# Fitting a nanobody to the secG PH domain

A leucine, set in a strand between a threonine and a valine, is the landmark of our site. It belongs to the PH domain of *Dictyostelium discoideum* secG, the target for a 125-residue nanobody.

Target sequence: HVEKKGWLTKQGGRIKTWKKRWFILTANCLLYYKTPQDHEPCGIIPLENVVVTIDPQKKFCFMLHSSQEQMKACKLNSDGTLVQANHAAYFIAAANMAEMDSWVQSIKSNIH

Starting nanobody: QVQLVESGGGLVQAGGSLRLSCAASGRTSRILAMGWFRQAPGKEREFVAAILVAIDGPYYADSVKGRFTISRDNAKNTVYLQMNSLKPEDTAVYYCAAQDFDNAGSPRKDADYYWGQGTQVTVSS

That leucine is target L82. Every swap is made in the binder, numbered sequentially rather than by an antibody scheme, and each variant is compared with the incumbent, the best design so far. All structures, gains, losses and neutral effects here are computed estimates, not measurements.

## CDR1 and CDR2

We begin with R to S at position 30, in CDR1. The starting design has no reliable placement on the target, so the arginine's contacts are unknown. In this variant, the predicted interaction is greatly strengthened, and it becomes the incumbent. S30 makes no lasting contact, so the benefit may lie in removing a bulky, charged side chain.

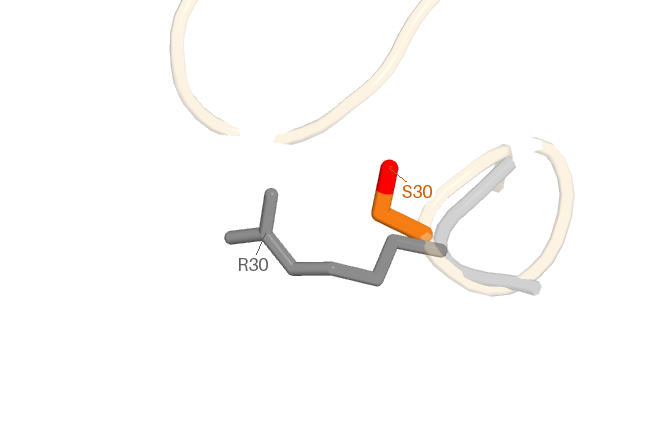
R to S at position 30, old binder laid onto the new pose, with the old side chain gray, the new one orange and no target residue (otherwise blue) near enough to draw. Only one of the repeated predictions is pictured each time, with dashes for its possible hydrogen bonds; the text follows the consensus of the predictions, so the two can differ.

Next comes G to Y at position 57, a CDR2 residue without a steady partner. The predicted effect on binding is severely detrimental. No dependable pose remains, perhaps because the loop needs glycine's small size or flexibility.

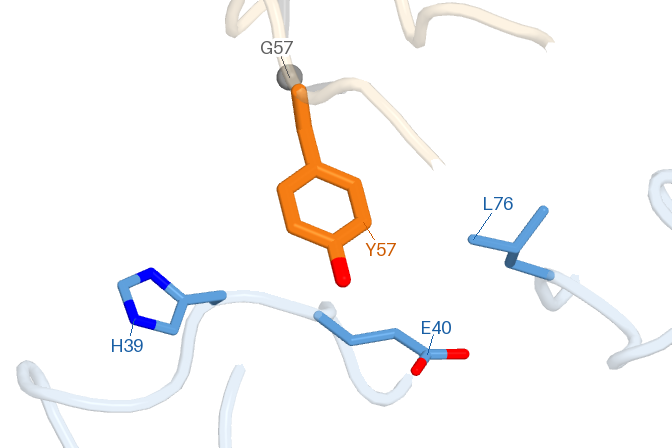
G to Y at position 57, with target H39, E40 and L76.

Take L to Y at position 52, where the CDR2 leucine rests against target P41 and I44. With this swap, predicted affinity falls sharply. The binder cannot be placed reliably, suggesting that a large ring with a hydroxyl fits this nonpolar patch poorly.

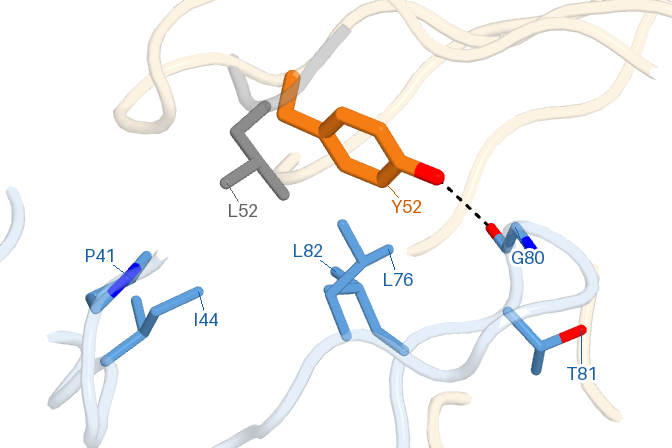
L to Y at position 52, with target P41, I44, L76 and L82.

## Around target L82 and I44

One variant pairs L to Q at position 32 with A to N at position 104, in CDR3. The leucine touches target C74 and L82, the alanine target L82 and V83. Here the modelled interaction is greatly weakened. The pose becomes uncertain, plausibly because polar amides are costly to bury, though either swap could be responsible.

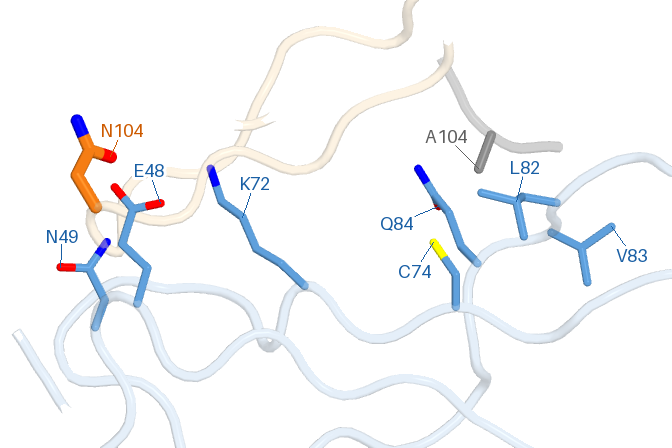
A to N at position 104, laid onto the earlier pose, with target C74, L82 and V83.

Another combines L to Y at position 32 with A to S at position 111, whose CDR3 alanine only grazes target T81 and L82. The computed effect on binding is strongly detrimental. No clear pose emerges. Losing the leucine's fit against target C74 and L82 is a possible cause, but it is not tested alone.

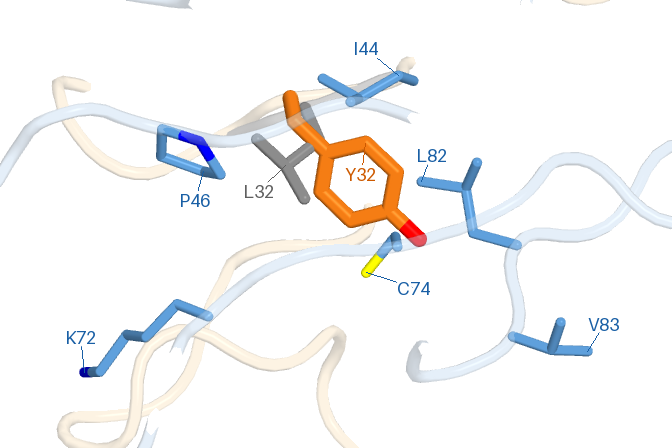
L to Y at position 32, laid onto the earlier pose, with target P46, C74 and L82.

Now try L to S at position 52, again replacing the partner of target P41 and I44. Expected affinity falls steeply, and the binder has no settled position. Since tyrosine and serine both fail, this spot seems to need a medium-sized hydrophobic group.

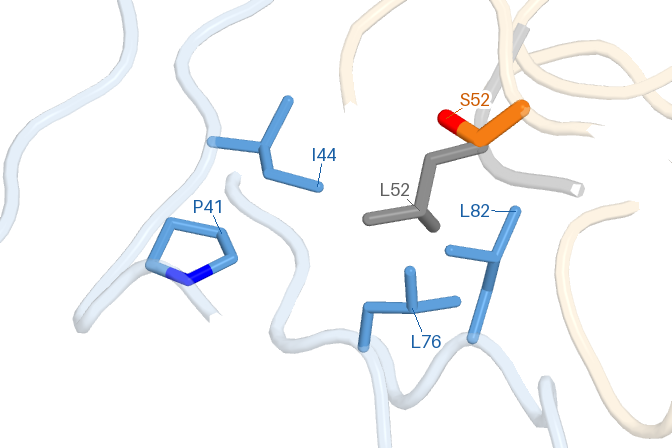
L to S at position 52, with target P41, I44, L76 and L82.

A to S at position 54 comes with Q to V at position 99. The CDR2 alanine touches target C29, while the CDR3 glutamine lies against target L82 and hydrogen-bonds to its backbone. In this variant, the predicted interaction is much weakened, leaving no trustworthy pose. Valine's side chain cannot make that bond, though the serine may also contribute.

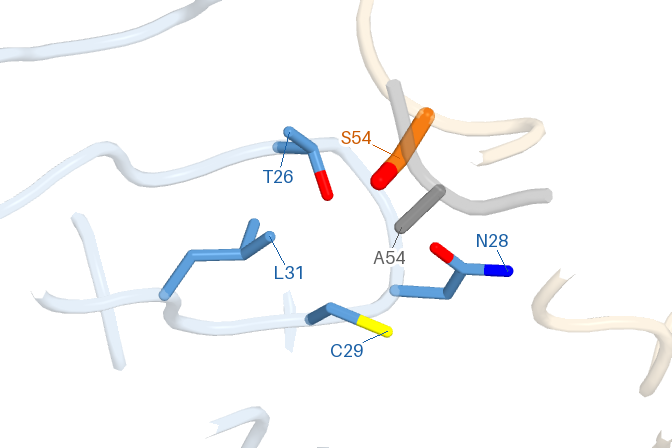
A to S at position 54, with target T26, N28, C29 and L31.

## The target stretch from Q70 to Q84

Consider F to Y at position 101, in CDR3. The phenylalanine contacts target Q70, K72, A73, C74 and Q84, and its backbone hydrogen-bonds to that Q84. The predicted effect on binding is neutral, so the incumbent stays. Tyrosine keeps these contacts and adds a hydrogen bond to target Q70, which may only repay the cost of displacing water.

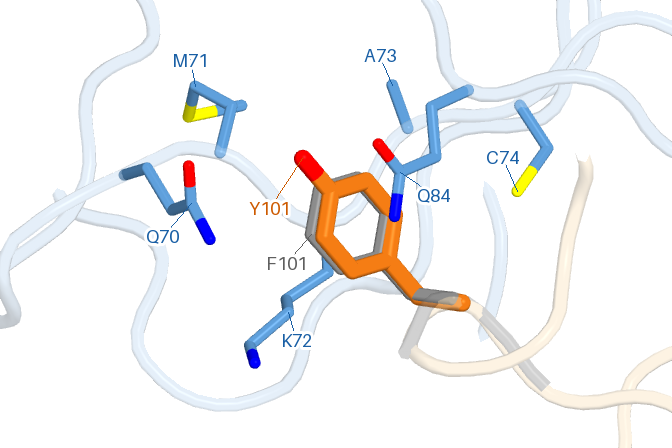
F to Y at position 101, with target Q70, K72, C74 and Q84.

A to L at position 33 enlarges a CDR1 residue that touches target L82. With it, predicted affinity rises, and the swap is carried forward. L33 reaches target L76 as well as L82, probably filling nonpolar space that alanine leaves open. Binder L32 also gains contact with target P46.

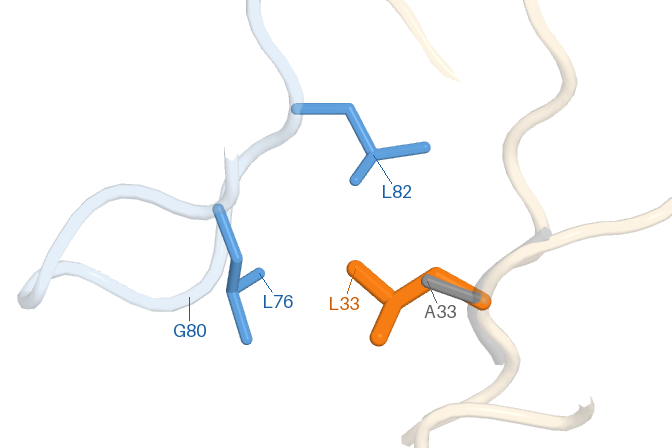
A to L at position 33, with target L76, G80 and L82.

## Beside target H39

G to Y at position 57 returns on the new incumbent, where the glycine still lacks a steady contact. In this variant, the modelled interaction is weakened. Y57 leans on target H39 and hydrogen-bonds to it, but binder L32, F47 and L52 lose target P46, G80 and I44, respectively. Accommodating the ring apparently costs packing elsewhere.

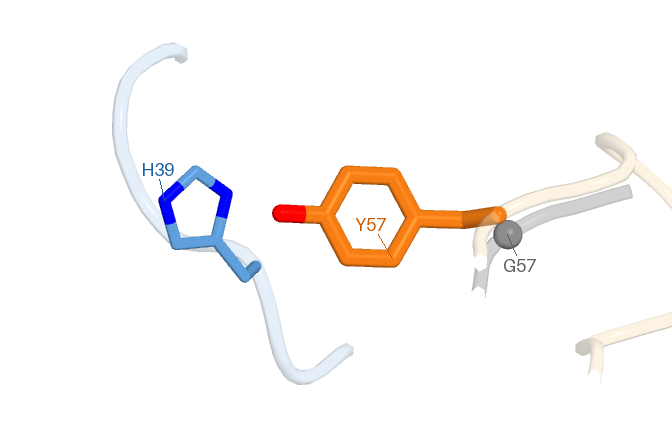
G to Y at position 57, with target H39.

G to Y at position 57 is then joined by L to V at position 32, shortening a side chain that meets target P46, C74 and L82. The expected effect on binding is heavily detrimental. The pose is unresolved, and valine's shorter reach may compound the tyrosine's cost.

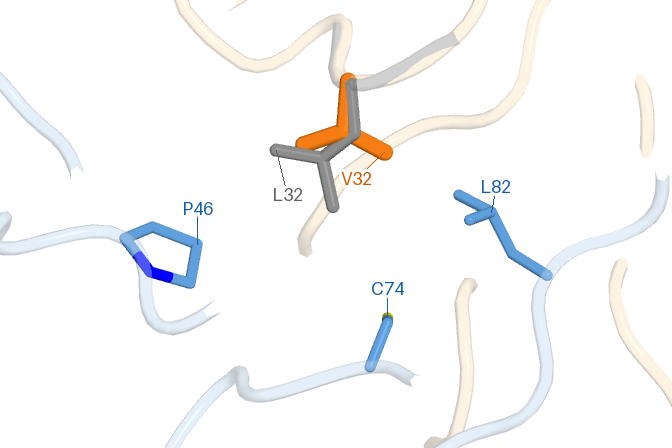
L to V at position 32, laid onto the earlier pose, with target P46, C74 and L82.

## CDR3 along target K72 to Q84

Q to R at position 99 accompanies A to L at position 104. Both old residues touch target L82, with the glutamine bonding to its backbone and the alanine also meeting target V83. With this pair, predicted affinity falls. R99 keeps the bond and L104 contacts target K72 and C74, but the binder shifts, possibly to make room for the longer side chains.

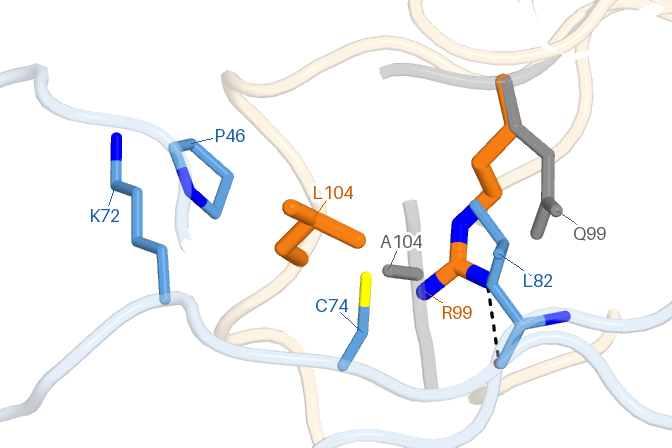
Q to R at position 99 and A to L at position 104, old binder laid onto the new pose, with target K72, C74 and L82.

A to L at position 104 is also paired with Y to L at position 113, whose CDR3 tyrosine touches target T81 and hydrogen-bonds to the target G80 backbone. In this variant, the predicted interaction is strengthened, and both swaps are kept. L104 spans target K72, C74, L82 and Q84. L113 gives up the bond but still touches target T81, which binder L33 and Q99 now reach too. Broader packing may explain the gain, although L104 appears in both a losing and a winning pair and cannot take the credit alone.

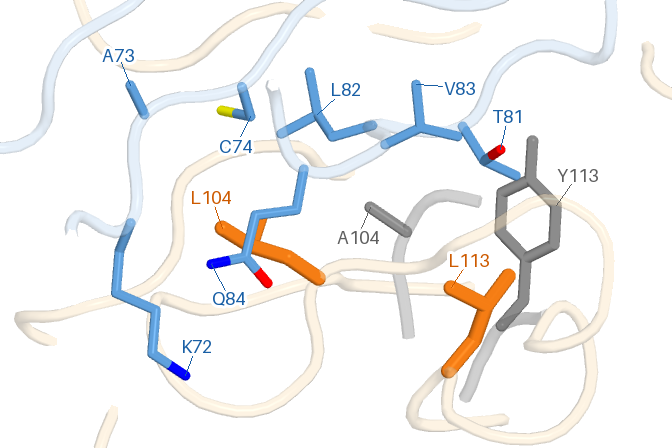
A to L at position 104 and Y to L at position 113, with target K72, C74, T81, L82 and Q84.

## The target face from C29 to E48

P to T at position 58 comes with D to T at position 100. The CDR2 proline's backbone hydrogen-bonds to target H39, and the CDR3 aspartate has no regular partner. The computed effect on binding is favorable, giving a new incumbent. T58 keeps the bond, and T100 likewise makes no stable contact. The backbones of binder F101 and D102 now bond to target K72, while binder G105 loses its backbone bonds to target L82 and Q84. These exchanges do not clearly explain the gain.

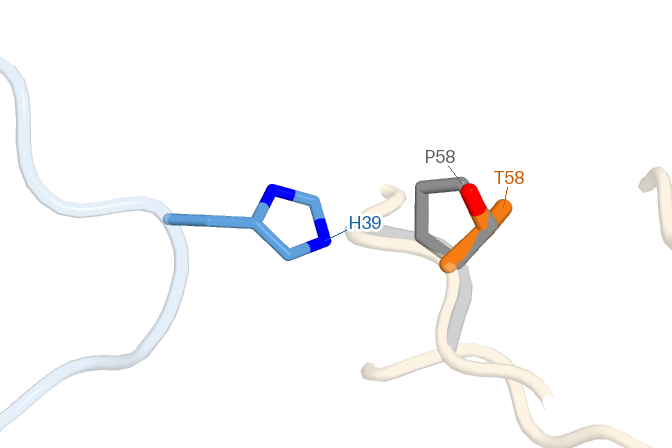
P to T at position 58, with target H39.

Next are L to M at position 32 and A to F at position 54. The leucine contacts target P46 and L82, the alanine target C29. With these swaps, modelled affinity falls. M32 keeps the same partners, and F54 spreads over target N28, C29, I44 and P46. The contacts offer no evident reason for the loss, so touching more residues is no guarantee of improvement.

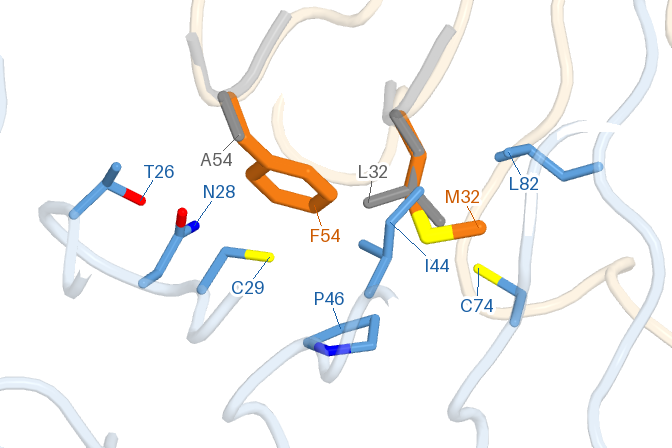
L to M at position 32 and A to F at position 54, with target N28, C29, I44, P46 and L82.

Y to W at position 59 is combined with Q to L at position 99. The CDR2 tyrosine lies against target H39, E40 and L76, the glutamine against target T81 and L82, and they bond to the H39 and L82 backbones, respectively. The predicted interaction is greatly weakened. Both bonds vanish and the pose moves, with W59 on target E40, P41 and L76, and L99 just brushing target I44 and C74. Those bonds may help hold the binder in register.

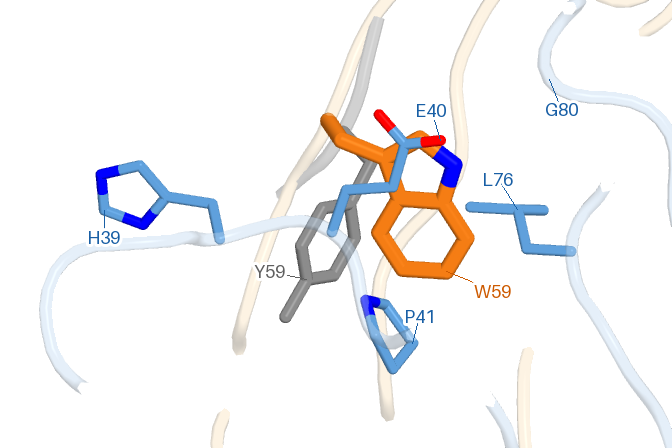
Y to W at position 59, old binder laid onto the new pose, with target H39, E40, P41 and L76.

L to V at position 32 is paired with D to H at position 102. The leucine meets target P46 and L82, while the CDR3 aspartate sits near the similarly charged target E48 and bonds through its backbone to target K72. The predicted effect on binding is strongly detrimental. H102 hydrogen-bonds to target E48 and K72, but V32 loses target P46, and binder R27 loses its salt bridge to target E48. Such losses may outweigh the relief of charge repulsion.

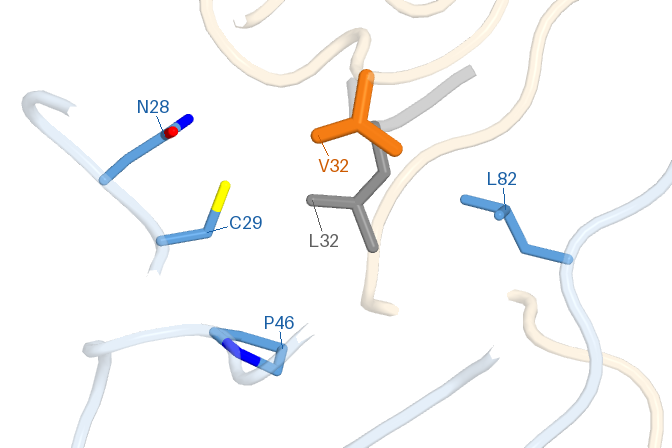
L to V at position 32, with target N28, C29, P46 and L82.

## The whole interface

The best design carries S30, L33, T58, T100, L104 and L113. It has a confidently modelled interface and is predicted to bind far better than the start.

Final sequence: QVQLVESGGGLVQAGGSLRLSCAASGRTSSILLMGWFRQAPGKEREFVAAILVAIDGTYYADSVKGRFTISRDNAKNTVYLQMNSLKPEDTAVYYCAAQTFDNLGSPRKDADLYWGQGTQVTVSS

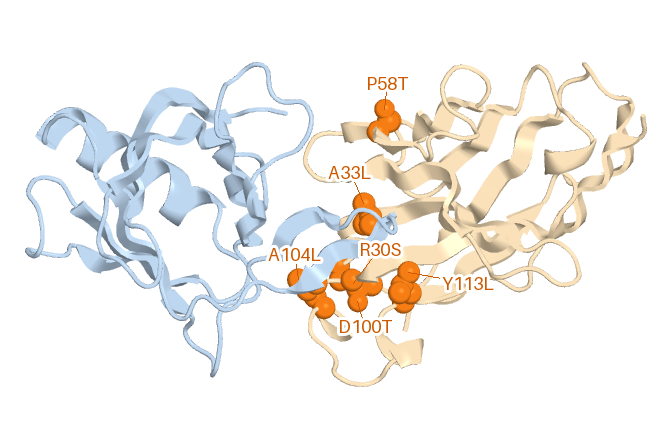
The final complex, target pale blue and binder pale orange, with side chains that differ from the start as orange spheres.

The predictions favor aliphatic side chains around target L82 and its neighbors, supplied by binder leucines 32, 33, 104 and 113. Of these, only L33 has its benefit isolated. They also favor binder L52 against target I44, and an aromatic ring at position 101 beside target K72, where F and Y fare alike.

Around this packing, the favored design keeps specific polar links: binder Q99 and Y59 to the backbones of target L82 and H39, the CDR3 backbone to target K72, and binder R27 to target E48.

The predictions argue against arginine at binder position 30, tyrosine at 57, and tyrosine or serine at 52. Every variant replacing binder L32, A54 or Q99 also fares worse, though always alongside another swap. Above all, they discourage gaining a new contact at the expense of established packing.